# Helical recognition of a surface on RlpA

The surface covered by the binder was a stretch of β-strands bearing aromatic and aliphatic side chains, bordered by loops and helices. It belonged to the probable endolytic peptidoglycan transglycosylase RlpA from an unclassified member of the Bacteroidota, and the sequence used may represent a single domain. All structures and outcomes described here were computed, and none was measured experimentally.

Target sequence: MHAQESVVDSVWKPVYCDTGYASFYANKFEGRRTANGERYRKKYFTAAHKTLPFGTFLKVTNPKNYKWVIVRVNDRGPHHKKRIIDLSFKAAKHLGIMRSSGIAKVYIEEVPKISPQQKE

Starting minibinder, 73 residues: QNMTQKEVDKEMKKILLYLLSKLKKIVKKLSPETQRLYERIERRAKETDDVSEIFNLYIRLYKKIMEEIKRRQ

Modelled complex:
Amino acid sequence: MHAQESVVDSVWKPVYCDTGYASFYANKFEGRRTANGERYRKKYFTAAHKTLPFGTFLKVTNPKNYKWVIVRVNDRGPHHKKRIIDLSFKAAKHLGIMRSSGIAKVYIEEVPKISPQQKE
Amino acid sequence: QNMTQKEVDKEMKKILLYLLSKLKKIVKKLSPETQRLYERIERRAKETDDVSEIFNLYIRLYKKIMEEIKRRQ
């Protein structure tokens, strides 16, 4: 398995991937309960997704500037048909999508269970 | 589902350090300056528990790598 990663160009083979529009939480949502019972904190790297299990880690890439972030799914939504993910403020800031309408096209891919981490 | 924020950050750190380690093979083929930068960034990334800092360190290194590759072409 990990010998394949050293030979293959891609870092991993995602079980789930998608392309679509991302937005991010407005500041007023700070402290509100998410669907998994946590509280939304703008300082953490979290996301809302329509169907993925809570606790799923996603790599979200902005194809316009090639920036990416890792987020953890802790909420449900977005409730808008064209959006596939709502990002925490911190994640959106690192992704570089804070400008314009606050909506950007992104590529998302599930981070596989990479366990154990390399111990070198 | 009883992960604390500390446990979440630890898992995210593992993912980020894994991604950082995948740059090592490329960096070894680049300038000594870039190799030293990688070493400093890797050391700091392992020391800190601030996920945002680790991510910024990765981006800084990646930008340096891409600039150097582009210059050599």
């Amino acid at each position: 398995m990990h010998a394949q990663e050293s030979v293959v160009d891609s870092v991993w083979k995602p079980v789930y991937c998608d392309t679509g529009y991302a937005s991010f939480y407005a500041n007023k949502f700070e402290g509100r309960r998410t669907a998994n019972g946590e509280r939304y904190r703008k300082k953490y790297f979290t996301a809302a997704h329509k169907t993925l299990p809570f606790g799923t880690f996603l790599k979200v890439t902005n194809p316009k500037n090639y920036k990416w972030v890792i987020v953890r799914v802790n909420d449900r939504g977005p409730h808008h048909k064209k959006r596939i993910i709502d990002l925490s403020f911190k994640a959106a800031k690192h992704l570089g999508i804070m400008r314009s309408s606050g909506i950007a096209k992104v590529y998302i891919e599930e981070v596989p269970k990479i366990s154990p981490q390399q111990k070198e | 589902q009883n992960m604390t924020q500390k446990e979440v950050d630890k898992e995210m750190k593992k993912i980020l350090l894994y991604l950082l380690s995948k740059l090592k093979k490329i960096v070894k083929k680049l300038s000594p300056e870039t190799q030293r930068l990688y070493e400093r960034i890797e050391r700091r990334a392992k020391e800190t528990d601030d996920v945002s800092e680790i991510f910024n360190l990765y981006i800084r290194l990646y930008k340096k790598i891409m600039e150097e590759i582009k210059r050599r072409q």

The binder laid its first and third helices against this surface. Each mutant was made from the running best, initially the starting design, and its substitutions were carried forward only if predicted binding improved.

## The first helix

When E11L/L19K was applied, contact with the target was predicted to weaken greatly. Binder E11 had rested against target F57, and binder L19 among target V11, W12 and W68. The mutant could not be placed reliably. Burying a lysine charge among those nonpolar groups was a plausible cost, although its effect was not separated from that of E11L.

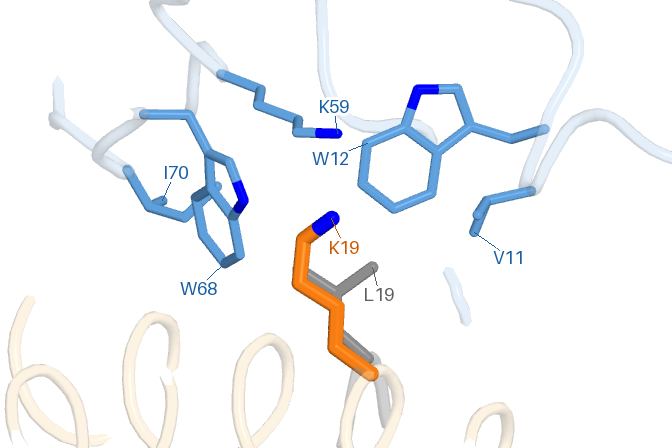
L19K laid onto the earlier pose near target V11, W12 and W68, with the old side chain gray, the new one orange and target residues blue. Throughout, dashed lines are the polar contacts of just the one model drawn; the text goes by what most predictions agree on, which may be fewer bonds.

Judged against the running best, Q5F conferred greatly diminished binding in the model. Binder Q5, early in the first helix, had lain against target Y44. A phenyl ring might have suited that aromatic neighbour, but it was bulkier and lacked the polar amide. No dependable arrangement of the complex emerged to show whether either difference mattered.

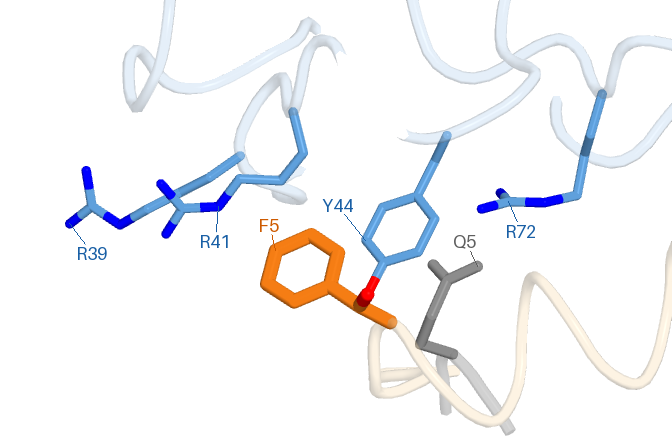
Q5F beside target R39, R41, Y44 and R72.

With K14T/L17H made, recognition of the target was expected to deteriorate sharply. Neither first-helix position had touched the target consistently, and the mutant's placement was uncertain, so contacts did not explain the result. Threonine and histidine both favor helices less than the residues they replaced, which may have unsettled the binder's fold.

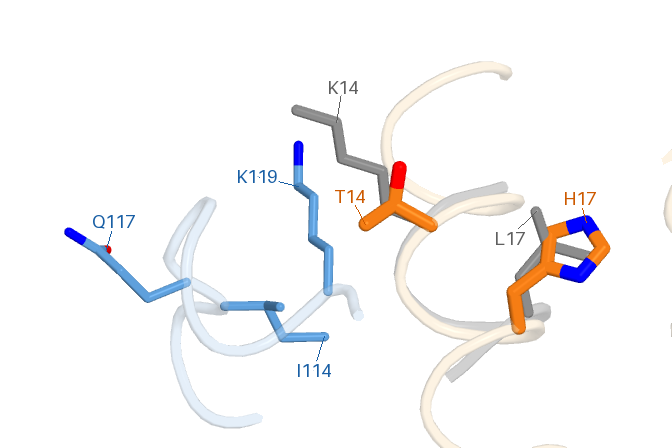
K14T/L17H with target I114, Q117 and K119.

Carrying M12V/K22R, the binder was predicted to attach far less firmly. Binder M12 had reached target F45, F57, I70 and V71, whereas binder K22 had no regular partner. The mutant found no well-defined position. Short, branched valine probably could not fill the space occupied by methionine, though K22R may have contributed.

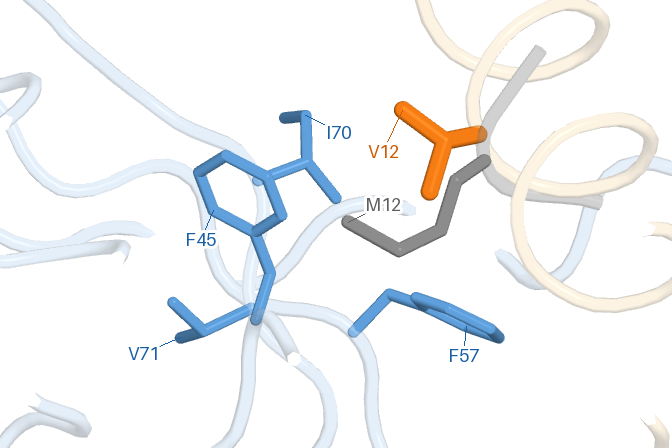
M12V among target F45, F57, I70 and V71.

## The third helix and the adjoining face

In the V8I/F55M/Y62D mutant, the modelled interaction was strengthened, and this became the running best. Binder I8 kept the first helix's contact with target R72. On the third helix, F55 had touched target W68, V69 and H94; M55 kept the last two and reached target F45 and I70. Binder D62 grazed target W68, where tyrosine had made no lasting contact. The binder also shifted, bringing its I59 against target K67. Flexible methionine may have fitted the strands better than a rigid ring, but no substitution was isolated.

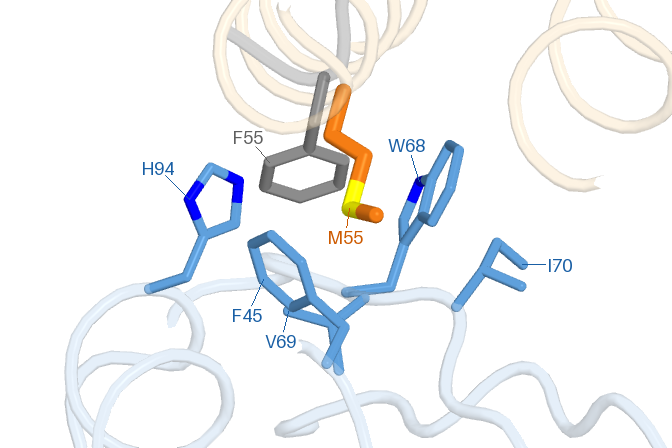
F55M against target F45, W68, V69, I70 and H94.

When I8L/I59M/Q73H was applied, the computed association weakened. Binder L8 still met target R72, binder M59 added target H94 to the existing contacts with K67 and W68, and the binder's terminal residue stayed free. The binder moved on the surface, but these contacts offered no clear cause for the decline.

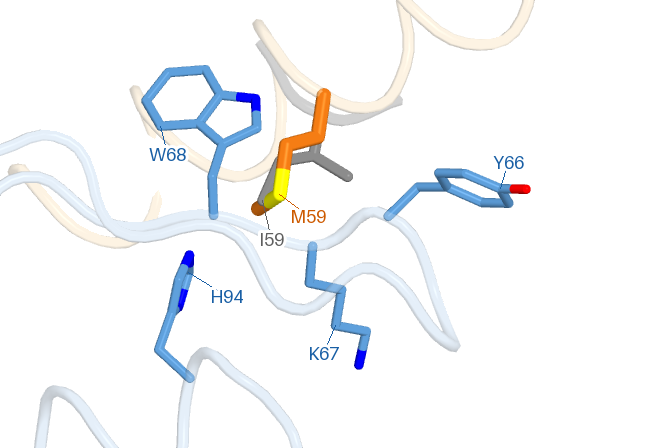
I59M near target Y66, K67, W68 and H94.

Relative to the running best, S52E conferred improved predicted binding and was retained. The binder's serine had lain against target F45. Glutamate preserved that contact and formed a salt bridge with target K90 as the binder repositioned. The gain belonged to this lone substitution, and pairing opposite charges beside the hydrophobic patch was its likely source.

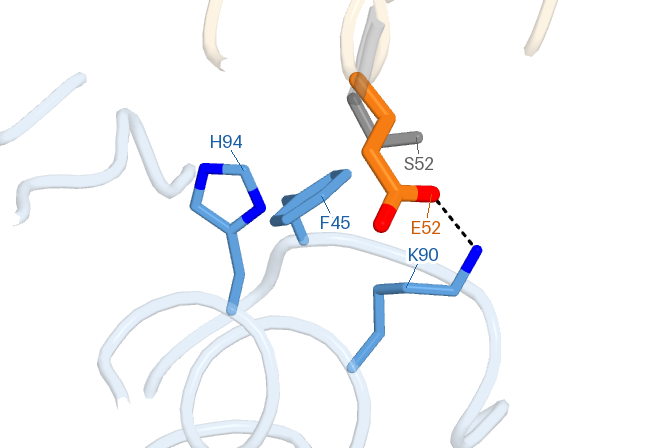
S52E beside target F45, K90 and H94.

Once E11M/Y58I was made, recognition was expected to improve, and both substitutions were kept. Binder position 11 remained on target F57, and position 58 on target W68. Elsewhere, binder L19, D62 and I65 gained packing against target W68, V8 and V7, respectively, while binder Y18 left target I114 and binder D62 lost a hydrogen bond to target W68. The benefit may have come from this wider resettling.

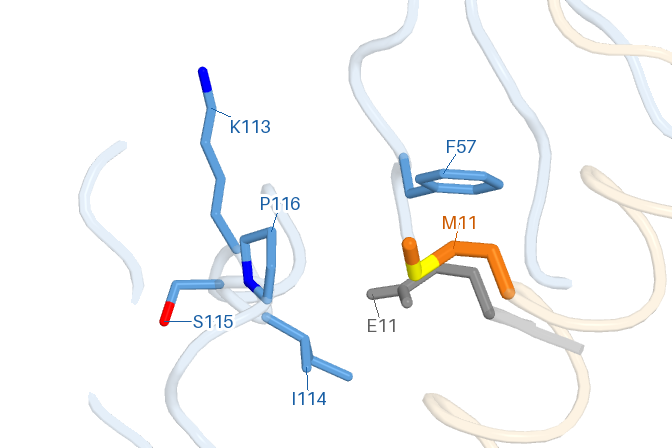
E11M with target F57, K113, I114, S115 and P116.

## The rim and the patch around target F45 and F57

Carrying N2Y, the binder was predicted to attach about as firmly as before, and the running best stood. In the binder's opening loop, asparagine had only brushed target N36 and E38. Tyrosine lay against target G37 and E38 and hydrogen-bonded to the G37 backbone, while binder Y18 regained target I114. Such peripheral contacts perhaps only repaid the cost of ordering a loop.

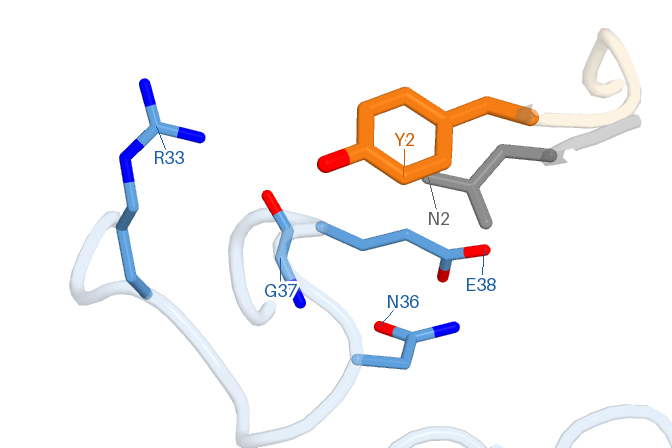
N2Y near target R33, N36, G37 and E38.

In the Y18K/E52L mutant, the computed interaction was weakened. Binder Y18 had rested on target W12, whereas lysine merely skimmed target I114, although binder I15 now reached W12. Binder L52 stayed against target F45 and H94 but could form neither glutamate's salt bridge to target K90 nor its hydrogen bond to H94. Losing either the aromatic contact or the polar bonds could have been responsible.

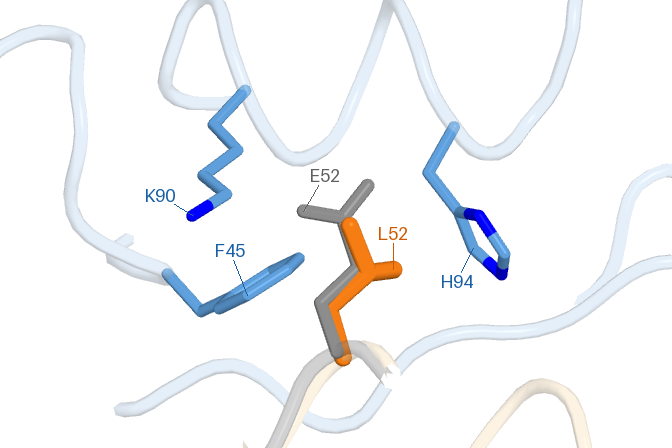
E52L beside target F45, K90 and H94.

Judged against the running best, M11E/K63V conferred essentially no change in predicted binding and was not adopted. Glutamate at binder position 11 touched target F57 as methionine had. On the third helix, V63 gave up lysine's hydrogen bond to the backbone of target N65, and elsewhere binder Y18 recovered target I114. Unless opposing effects cancelled, neither the methionine nor that bond contributed much.

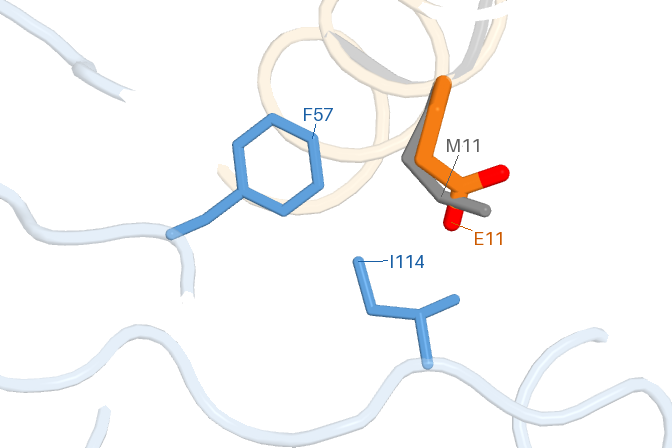
M11E with target F57 and I114.

With M12Y/M66Q made, modelled recognition deteriorated severely. Binder Y12 retained target F45, F57 and I70 and added a hydrogen bond to the I70 backbone. On the third helix, Q66 exchanged methionine's packing against target E5 and Y66 for a hydrogen bond to the E5 backbone. However, binder V51, M55 and I59 lost target F45, I70 and K67, respectively. The larger ring may have wedged the third helix away, although M66Q could also have loosened it.

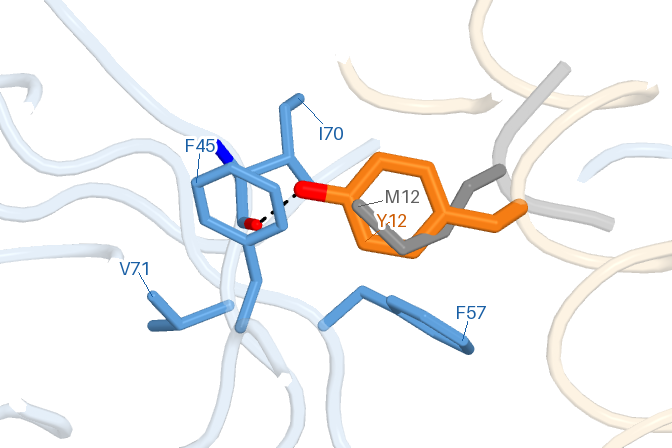
M12Y among target F45, F57, I70 and V71.

## The target's amino-terminal segment and W68

When L23F/E52S was applied, contact with the target was predicted to weaken. On the first helix, F23 touched target V7 as well as V8, leucine's partner. Binder S52 remained against target F45 and H94 but lost the bonds to target K90 and H94. Binder I59 and D62 also parted from target K67 and V8. The decline agreed with the earlier isolated benefit of glutamate, leaving the role of L23F unresolved.

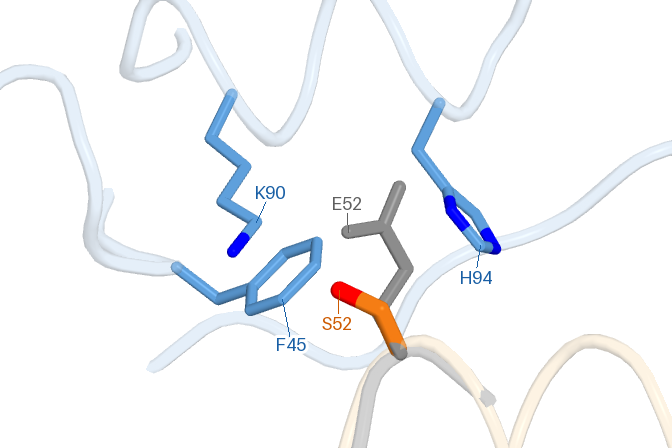
E52S beside target F45, K90 and H94.

Carrying L23F/I26W/D62L, the binder was expected to attach less firmly. Its position 23 moved from target V8 to V11, and its position 26 traded faint contact with target V7 and V11 for faint contact with S10. Binder D62 had lain against target S6 and V8, hydrogen-bonding to S6 and the V7 backbone; leucine only grazed target W68. Binder I65 lost target V7, while binder Y18 regained target I114. Lost hydrogen bonds and added aromatic bulk were both credible causes.

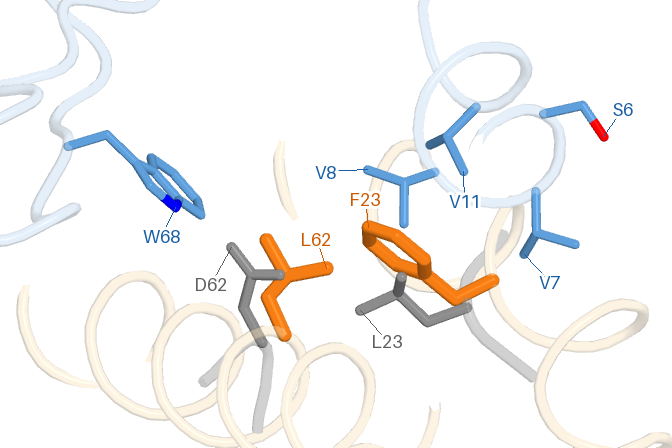
D62L and L23F with target S6, V7, V8, V11 and W68.

In the L19Y/N56Q mutant, the predicted interaction was strengthened, giving a new running best. Binder L19 had touched target V8, W12 and W68; tyrosine kept both tryptophans and exchanged V8 for target V11 and K59. Binder Q56 leaned on target H94, to which asparagine had hydrogen-bonded. Binder D62 recovered its bond to target W68, while binder I59 and I65 lost target K67 and V7. An uncharged ring plausibly suited the tryptophans better than leucine or lysine, though N56Q may have shared the credit.

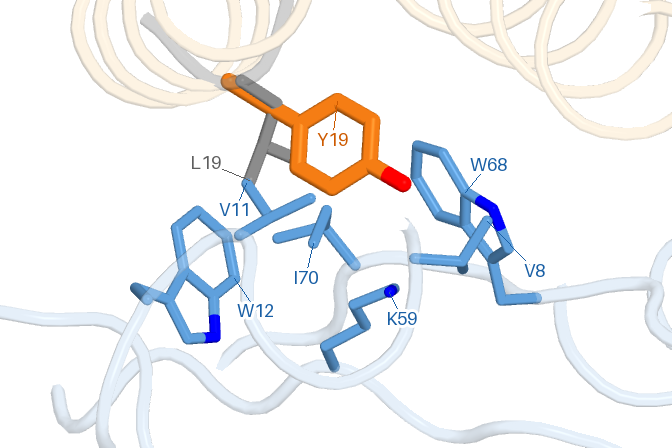
L19Y among target V8, V11, W12, K59 and W68.

## The central strands and their polar borders

When I8V/M55F was applied, the computed association weakened greatly. Both substitutions restored starting residues, and both kept the current partners: target R72 for binder position 8, and target F45, W68, V69 and I70 for position 55. Yet binder E52, I59 and M66 lost target F45, W68 and Y66, respectively. Side-chain shape at one or both positions apparently governed how closely the third helix could settle.

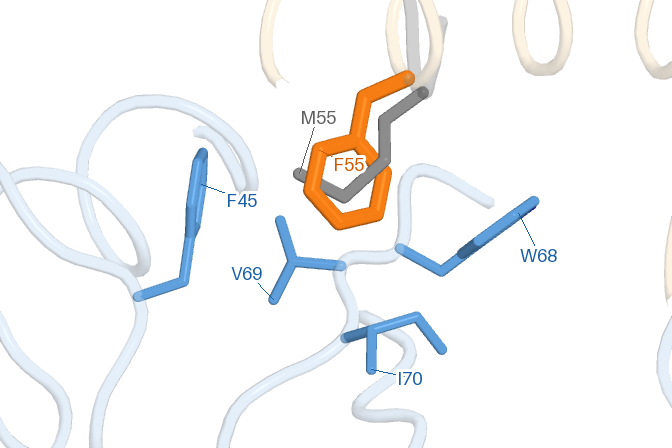
M55F against target F45, W68, V69 and I70.

Compared with the running best, M11Q/R72I/Q73M conferred no appreciable change in modelled binding and was set aside. Binder Q11 maintained the contact with target F57, and the binder's last two residues had no stable partners before or after. Glutamate, methionine and glutamine all offered methylene groups to that ring, which may have been enough.

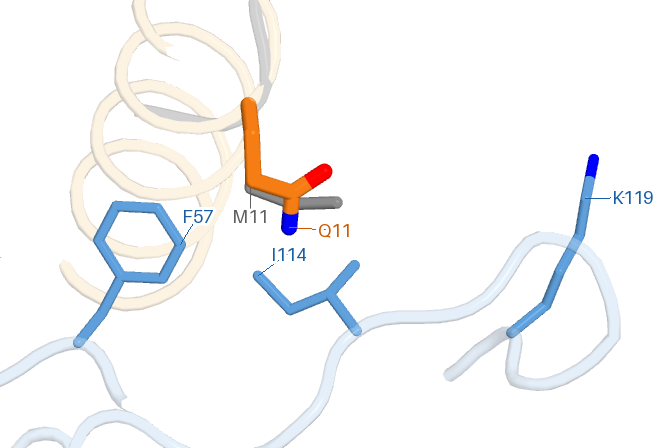
M11Q with target F57, I114 and K119.

With I26T/E52D/D62E made, recognition was predicted to continue essentially unaltered, and the running best remained. Binder T26 lightly touched target V7, where isoleucine had made no consistent contact. Binder D52 preserved the salt bridge to target K90 and the hydrogen bond to target H94. Binder E62 kept the bond to target W68 and reached target V8, while binder Y19 gained a hydrogen bond to target K59. At both acidic positions, the carboxylate seemed to matter more than chain length.

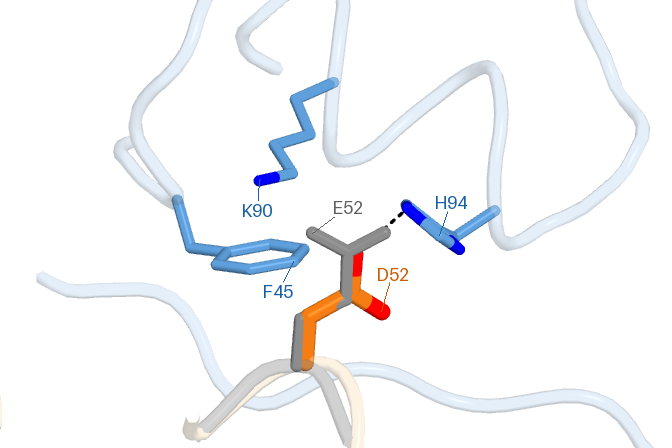
E52D beside target F45, K90 and H94.

## The interface as a whole

The best design overall was the one produced by L19Y/N56Q. It differed from the start by V8I/E11M/L19Y/S52E/F55M/N56Q/Y58I/Y62D, and was predicted to bind far better, through a confidently modelled interface.

Final sequence: QNMTQKEIDKMMKKILLYYLSKLKKIVKKLSPETQRLYERIERRAKETDDVEEIMQLIIRLDKKIMEEIKRRQ

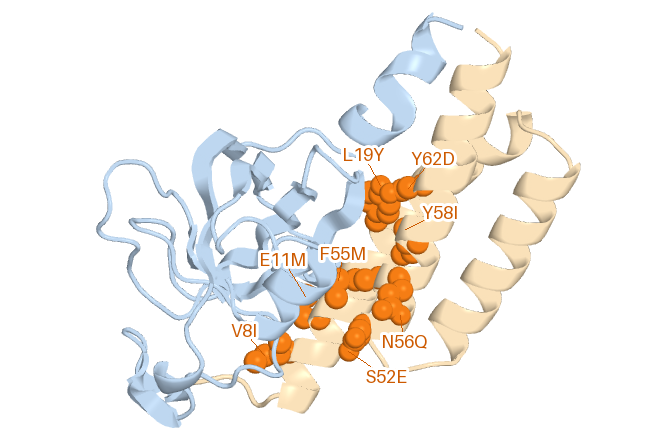
The final complex, with the target pale blue, the binder pale orange and side chains that differ from the start as orange spheres.

The predictions favored a closely fitted hydrophobic centre. On the binder's first helix, this meant methionine at position 12 against target F45, F57 and I70, and tyrosine at 19 beside target W12 and W68. Binder I8 against target R72 and flexible M55 across the strands were preferred as a pair, while binder L16, I58 and I59 supplied further aliphatic packing around target W68.

At the borders, the predictions favored an acidic side chain at binder position 52, facing target K90 and H94, which was the only gain traced to a single substitution. Less directly, they supported another acid at 62, within hydrogen-bonding reach of target W68. Binder position 11 accepted glutamate, methionine or glutamine, and changes at the chain ends brought no evident benefit.

The features to avoid in the binder, mostly inferred from combined substitutions, were valine or tyrosine at 12, lysine at 19, phenylalanine at 5, the pairing of V8 with F55, removal of either acid, and weaker helix formers at 14 and 17. Added contacts alone were a poor guide to predicted binding, especially when they came at the expense of packing along the third helix.